The starting design is a 92-residue minibinder that lays its first two helices against a largely helical face of the target, an NADH dehydrogenase (possibly a single domain) from an unclassified Candidatus Gracilibacteria bacterium.

Target: MQKIIKVCTGKRCSEKFSGYIIKRLEADKKFYHYDENIKIEPSACMGRCENGPNVNFDDEVIGQQNPIKSSEILRKKIEEWKKSN

Starting design: SDSDREEIEELLQMIAQMVEYDRKILKEIAGNEEEKEEFLEERFDILVEMIKALFKKAKKFGIYEDIKKKAKEIFAAAGLDKEWEIIIKKVQ

The two are predicted to dock like this:
């Protein structure tokens, strides 16, 4: 089953460079050879944009993200998801 | 003004964090040239884009030379001088 990661591209999150989070996570999933198991999508405001950039890692929204924080979380999630399947 | 300065500093900080994180990964995959090449190919384009944006903002705000020096120092501190030279050629 494919995992969905949503990155907020609303105005406030985009002002904090959320677009680079998307680019980084796209590179990460290819680098970890998990490309077909993850879909990364831009998303409208998820609420609480003052805590942005917000990223939904399948079923968990995490705020105050940047490309590095999101990259580390994704790496750990992939390790967990590989062990579960 | 203050908003422009904050954007430049925030972007520079993101670049510094990404360079340091990528340095750690490159150290972990040392000895696997195929994996290193793949990592650099995928990750360097993002850094090129970020540095292009940084320089555009720095030129508009009138602090380009200072910001360019800081960015170069970030790569030098990480031991990535060769990678800096590759990136700066692509940014120009």
């Amino acid at each position: 089953m494919q995992k969905i990661i949503k990155v907020c591209t609303g105005k406030r999150c985009s002002e904090k460079f959320s677009g680079y989070i998307i680019k980084r996570l796209e590179a990460d999933k290819k680098f970890y050879h998990y490309d077909e198991n993850i879909k990364i999508e831009p998303s409208a405001c998820m609420g609480r944009c003052e805590n942005g950039p917000n990223v939904n890692f399948d079923d968990e929204v995490i705020g105050q993200q940047n490309p590095i924080k999101s990259s580390e979380i994704l790496r750990k999630k992939i390790e967990e998801w590989k062990k579960s399947n | 003004s203050d908003s422009d300065r904050e954007e430049i500093e925030e972007l520079l900080q993101m670049i510094a964090q990404m360079v340091e994180y990528d340095r750690k990964i490159l150290k972990e995959i040392a000895g696997n040239e195929e994996e290193k090449e793949e990592f650099l190919e995928e990750r360097f384009d993002i850094l090129v884009e970020m540095i292009k944006a940084l320089f555009k903002k720095a030129k508009k705000f009138g602090i380009y030379e200072d910001i360019k020096k800081k960015a170069k120092e970030i790569f030098a501190a990480a031991g990535l001088d060769k990678e800096w030279e590759i990136i700066i050629k692509k940014v120009q």

Helix 1 runs from the target's Phe17 past Pro67 and Ile68 to Phe31, while helix 2 covers the target's Tyr20, Lys23, Arg24 and Phe31. None of these binders was made or tested: structures and binding effects alike are computed. Substitutions always refer to the binder, and each mutant is built on and compared with the best design so far, the current lead.

## Mutant 1: Ile25Val/Met50Phe

Ile25 on helix 1 rests against the target's Phe31, and Met50 on helix 2 against its Tyr20. The predicted binding call for Ile25Val/Met50Phe is a loss. No reliable placement emerges, so there are no new contacts to read. Valine may reach too little, or a rigid ring may fit poorly where flexible methionine lay.

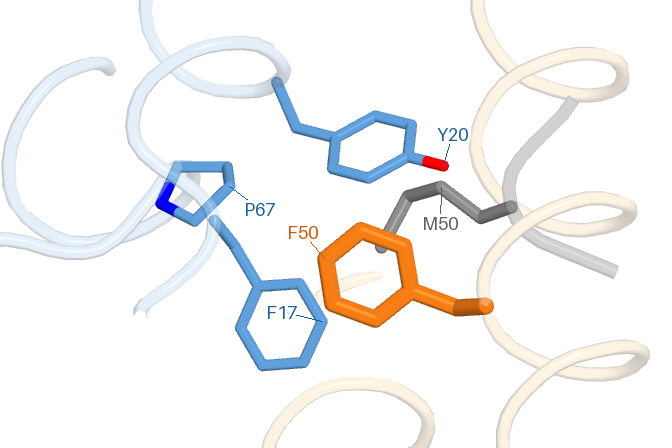
Met50Phe near the target's Phe17, Tyr20 and Pro67, with old side chains gray, new ones orange and target residues blue in all close-ups. Throughout, dashed lines are the polar contacts of just the one model drawn; the text counts only contacts that most of the models share.

## Mutant 2: Leu11Met/Met18Glu

On helix 1, Leu11 touches the target's Phe17, and Met18 lies against its Arg24, Pro67 and Ile68. What is modeled here appears to impair binding severely. The complex is again too uncertain to interpret, though putting a charge against proline and isoleucine is a plausible cost.

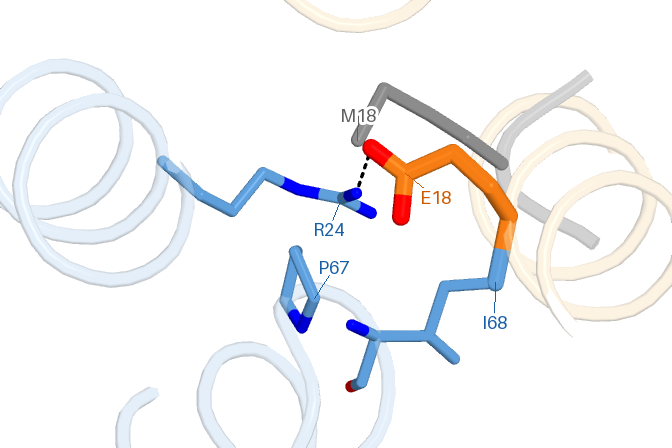
Met18Glu with the target's Arg24, Pro67 and Ile68.

## Mutant 3: Gln17Met/Ile46Val

Gln17 hydrogen-bonds to the target's Asn66, and Ile46 contacts its Lys23 and Arg24. With these substitutions, the predicted interaction is essentially undisturbed. Met17 trades the hydrogen bond for contact with the target's Ile68, and Val46 keeps both partners, suggesting an even exchange. The starting design remains the lead.

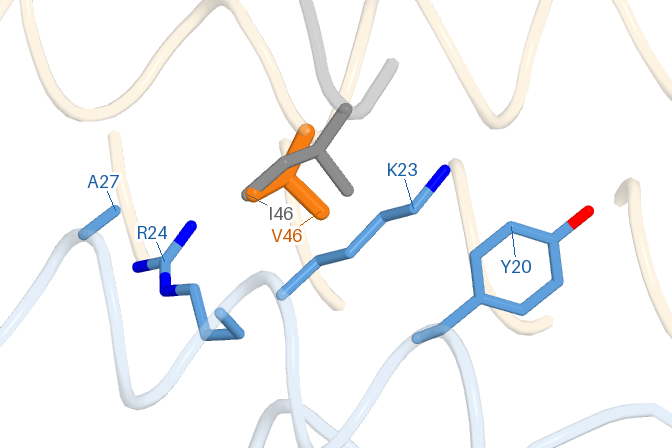
Ile46Val with the target's Tyr20, Lys23, Arg24 and Ala27.

## Mutant 4: Phe39Tyr/Asp66Glu

Phe39 on helix 2 meets the target's Phe31, while Asp66 on helix 3 has no lasting target contact. The computed binding call is a large gain, and both substitutions enter the lead. Tyr39 keeps the ring contact, and the binder's Glu38 now also reaches Phe31. Glu66 stays off the interface, making tyrosine the likelier contributor, though the contacts do not explain so large a gain.

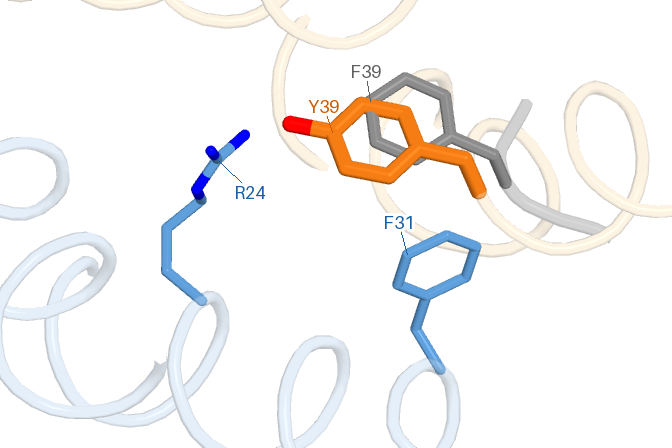
Phe39Tyr with the target's Arg24 and Phe31.

## Mutant 5: Tyr21Ala/Arg43Met

Tyr21 lies on the target's Ile68 and hydrogen-bonds to its Glu72. Arg43 forms a salt bridge with the target's Asp28, but sits near the like-charged Arg24. In the model, this pair appears to weaken binding. Ala21 retains only Ile68, and Met43 touches Asp28 without pairing charges. Losing two polar links probably outweighs any relief from repulsion.

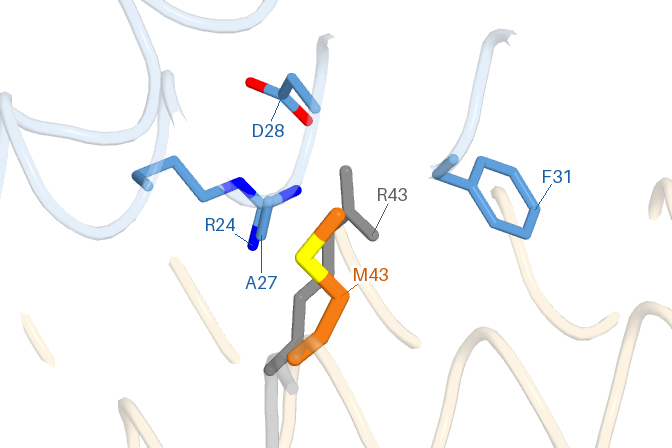
Arg43Met with the target's Arg24, Ala27, Asp28 and Phe31.

## Mutant 6: Glu7Lys/Glu38Arg/Ala53Glu

Glu7 contacts the target's Phe17, Glu38 contacts its Phe31, and Ala53 only grazes its Tyr20. Due to these substitutions, the predicted interaction is reinforced, and all three are carried forward.

Arg38 hydrogen-bonds to the target's His33 and to the backbone of Lys30 and Phe31. Glu53 reaches the target's Phe17 and hydrogen-bonds to Tyr20, while Lys7 makes little contact. Longer polar side chains finding partners at both ends of helix 2 probably account for the gain.

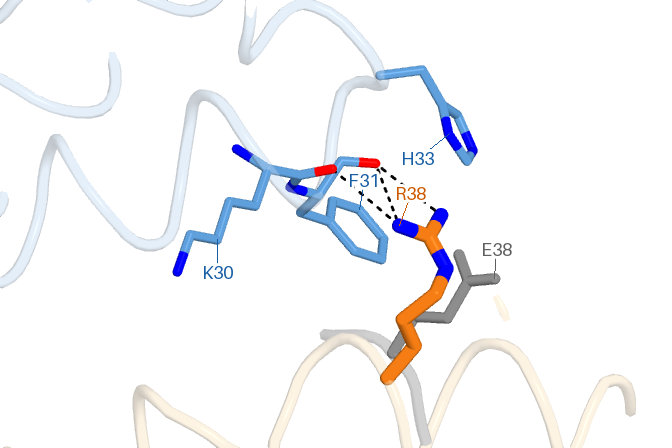
Glu38Arg with the target's Lys30, Phe31 and His33.

## Mutant 7: Lys7Tyr/Glu49Gly

Lys7 skims the target's Phe17, while Glu49 touches its Tyr20 and forms a salt bridge with Lys23. The predicted binding call is no real change, and the lead stands. Gly49 gives up the bridge, but Tyr7 settles against the target's Glu15 and Phe17, and the binder's Glu10 pairs with the target's Lys16. These changes may cancel.

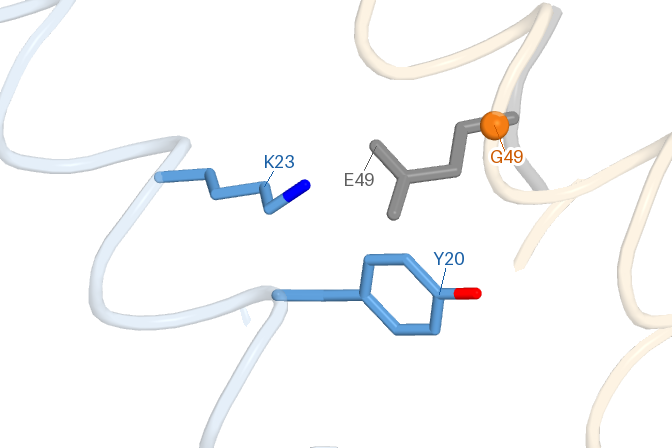
Glu49Gly with the target's Tyr20 and Lys23.

## Mutant 8: Arg38Ile/Met50Leu

Arg38 holds the target's Lys30, Phe31 and His33 through hydrogen bonds, and Met50 lies on its Tyr20. The modeled pair appears to impair binding greatly. Ile38 cannot make those bonds and scarcely reaches Phe31. Leu50 still meets Tyr20, but the binder's Glu53 loses its hold on that ring. Both ends of helix 2 thus shed hydrogen bonds, a likely reason for the drop.

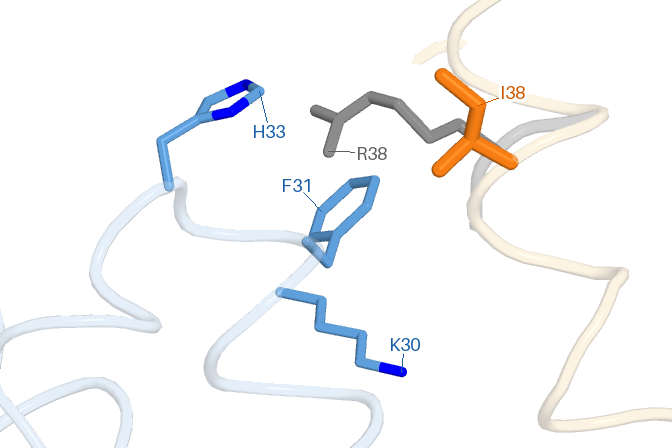
Arg38Ile with the target's Lys30, Phe31 and His33.

## Mutant 9: Ile29Leu/Glu35Lys

Ile29 brushes the target's Phe31, and Glu35 rests on it. After both substitutions, the computed interaction is about the same, and neither is kept. Leu29 and Lys35 touch the ring much as their predecessors do, suggesting that position 35 contributes through its carbon chain more than its charge.

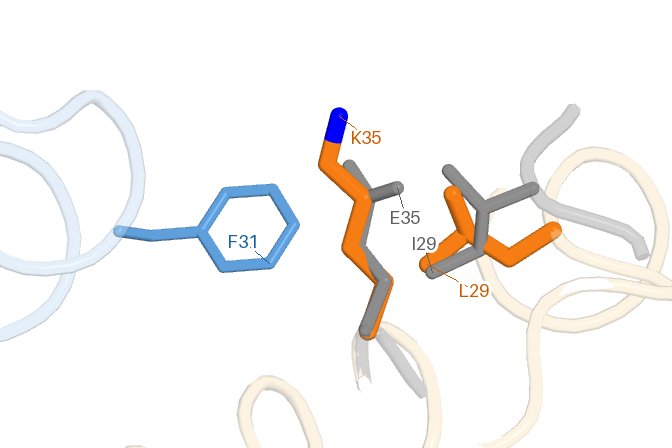
Glu35Lys and Ile29Leu with the target's Phe31.

## Mutant 10: Gln17Glu/Tyr21His/Ile46Val

Gln17 hydrogen-bonds to the target's Asn66, Tyr21 engages its Ile68 and Glu72, and Ile46 touches its Lys23. The predicted binding call is a large loss. Glu17 drops its hydrogen bond, while His21 keeps both partners and adds a bond to the target's Arg24. Val46 retains Lys23.

Elsewhere, the binder's Tyr39 loses a hydrogen bond to Arg24 seen in the current lead, and its Arg38 and Glu42 lose links to the target's Lys30. The cost may lie in this wider rearrangement.

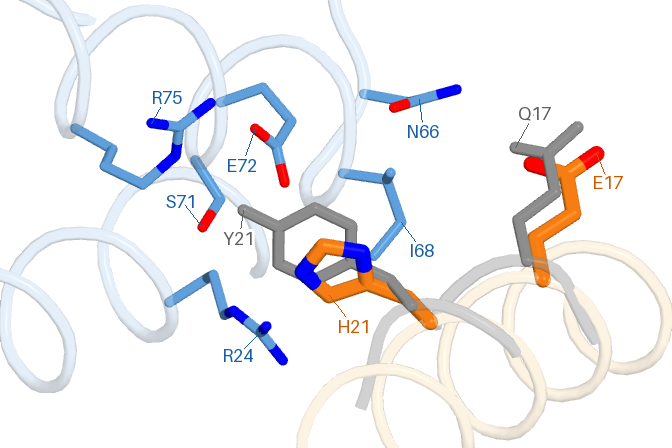
Tyr21His and Gln17Glu with the target's Arg24, Asn66, Ile68, Ser71, Glu72 and Arg75.

## Mutant 11: Tyr21Trp/Glu35Lys/Tyr39Ile

Tyr21 and Tyr39 hydrogen-bond to the target's Glu72 and Arg24 respectively, and Glu35 and Tyr39 both touch its Phe31. What is modeled appears to damage binding badly, with no dependable binding arrangement. Since Lys35 is tolerated in mutant 9, suspicion falls on replacing the tyrosines, which changes their shapes and removes both hydroxyls.

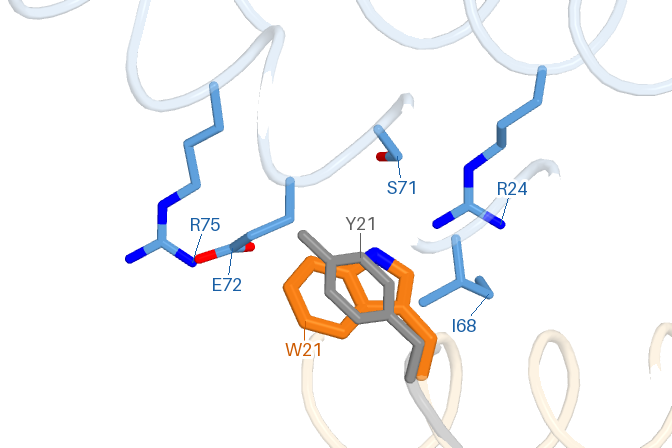
Tyr21Trp with the target's Arg24, Ile68, Ser71, Glu72 and Arg75.

## Mutant 12: Leu11Ala/Glu42Ala

Leu11 contacts the target's Phe17, and Glu42 forms a salt bridge with its Lys30. Due to this pair, the predicted interaction is strengthened, and both alanines join the lead. Ala11 still meets Phe17, while Ala42 forfeits the bridge and just brushes the target's Ala27.

Along helix 1, Met14 now reaches the target's Asn66 and Ile68, and Tyr21 reaches its Ser71. Smaller side chains may let the helix seat more closely.

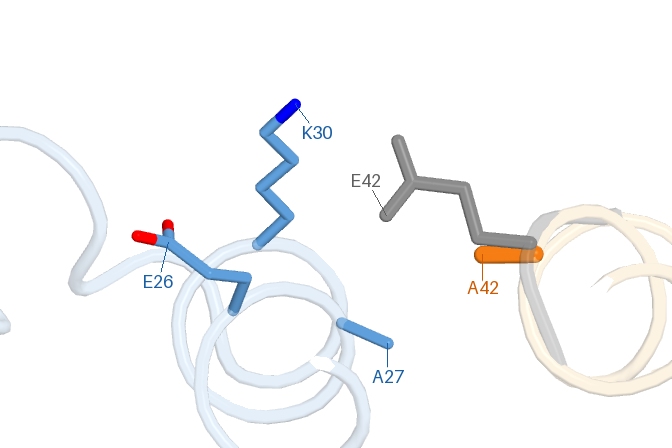
Glu42Ala with the target's Glu26, Ala27 and Lys30.

## Mutant 13: Glu10Leu/Met50Gln

Glu10 pairs with the target's Lys16 and touches Phe17, while Met50 now spans the target's Phe17 and Tyr20. The computed binding call is a heavy loss. Leu10 keeps only Phe17, and Gln50 only Tyr20. The binder's Met14 and Met18 both leave the target's Ile68 and meet Tyr20. Losing a salt bridge and putting a polar amide beside aromatic rings may together unseat helix 1.

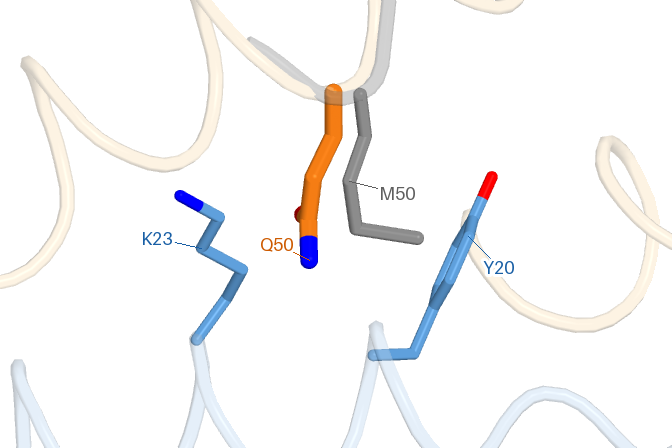
Met50Gln with the target's Tyr20 and Lys23, the old binder overlaid on the new pose.

## Mutant 14: Glu10Ile/Ala11Leu/Asn32Ser

Glu10 bridges to the target's Lys16, Ala11 touches its Phe17, and Asn32 sits in a loop without steady target contact. The modeled trio appears to weaken binding. Ile10 loses the bridge, Leu11 extends to the target's Tyr20, and Ser32 stays clear. The binder's Met14 and Tyr21 release Ile68 and Ser71 respectively, so both charge pairing and helix seating may suffer.

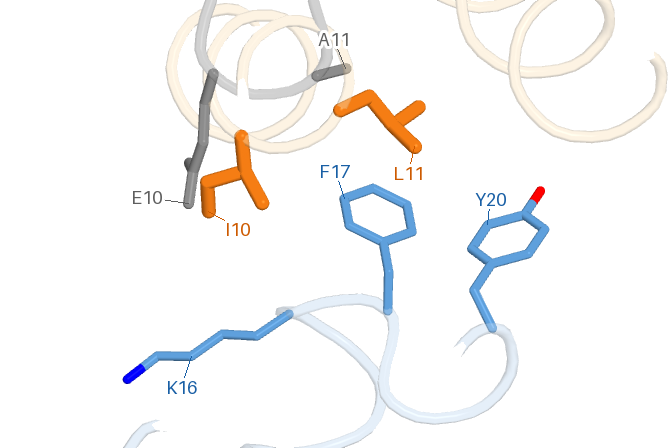
Ala11Leu and Glu10Ile with the target's Lys16, Phe17 and Tyr20.

## Mutant 15: Ile46Val/Glu49Pro

Ile46 lies against the target's Lys23 and Arg24, and Glu49 touches its Tyr20 and pairs with Lys23. With these substitutions, the predicted interaction is severely undermined. Val46 keeps its partners, but Pro49 loses the salt bridge. Since mutant 7 tolerates losing that bridge and mutant 3 tolerates Val46, proline's disruption of helix 2 is the likeliest cause.

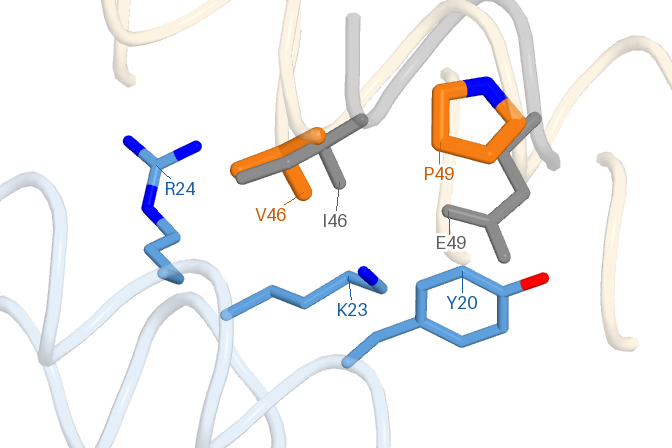
Ile46Val and Glu49Pro with the target's Tyr20, Lys23 and Arg24.

## Mutant 16: Ala11Leu/Gln92Asn

Ala11 touches the target's Phe17, and the terminal Gln92 makes no steady contact. The predicted binding call is a loss. Leu11 still meets Phe17 and Asn92 remains unengaged, but the contacts that Met14 and Tyr21 gained in mutant 12 disappear. This supports the idea that bulk at position 11 holds helix 1 away.

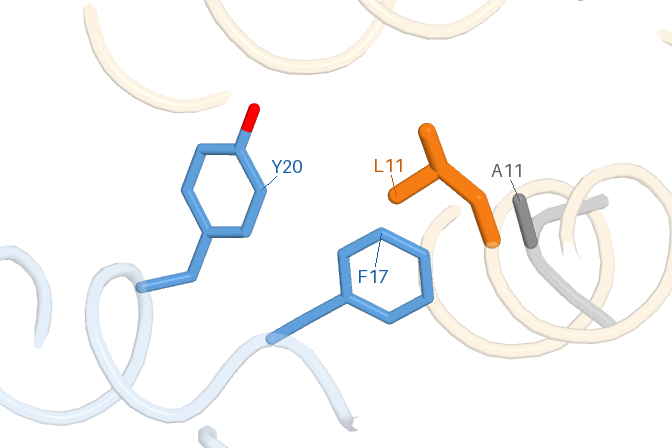
Ala11Leu with the target's Phe17 and Tyr20.

## What the predictions favor

The best design is mutant 12, which carries Glu7Lys/Leu11Ala/Glu38Arg/Phe39Tyr/Glu42Ala/Ala53Glu/Asp66Glu. Its interface is modeled with confidence, and its predicted binding is far better than the starting design's.

Final design: SDSDREKIEEALQMIAQMVEYDRKILKEIAGNEEEKERYLEARFDILVEMIKELFKKAKKFGIYEEIKKKAKEIFAAAGLDKEWEIIIKKVQ

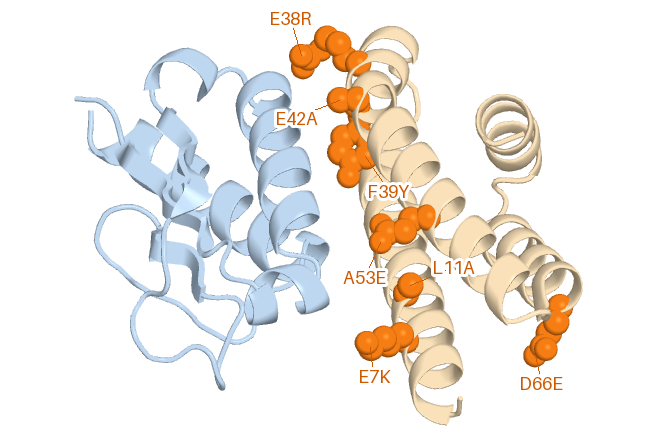
The final complex, with the target pale blue, the binder pale orange and side chains that differ from the start as orange spheres.

Because substitutions come in groups, preferences at single positions remain inferences. On helix 1, the predictions favor a small residue at 11, methionines at 14 and 18 over the target's Pro67 and Ile68, and tyrosine at 21 for its Ile68 and Glu72. On helix 2, they favor arginine at 38 and tyrosine at 39 around the target's Phe31, an aliphatic residue at 46, and methionine at 50 against its Phe17 and Tyr20.

Polar links complete the interface: the binder's Glu10, Asp22, Arg43, Glu49 and Glu53 pair with the target's Lys16, Arg24, Asp28, Lys23 and Tyr20, respectively. Positions 7, 29 and 35 look permissive, and position 42 can do without its salt bridge. The predictions argue against bulk at 11, charge at 18, replacing Tyr21 or Met50, hydrophobic substitutes for Glu10 or Arg38, and proline within helix 2.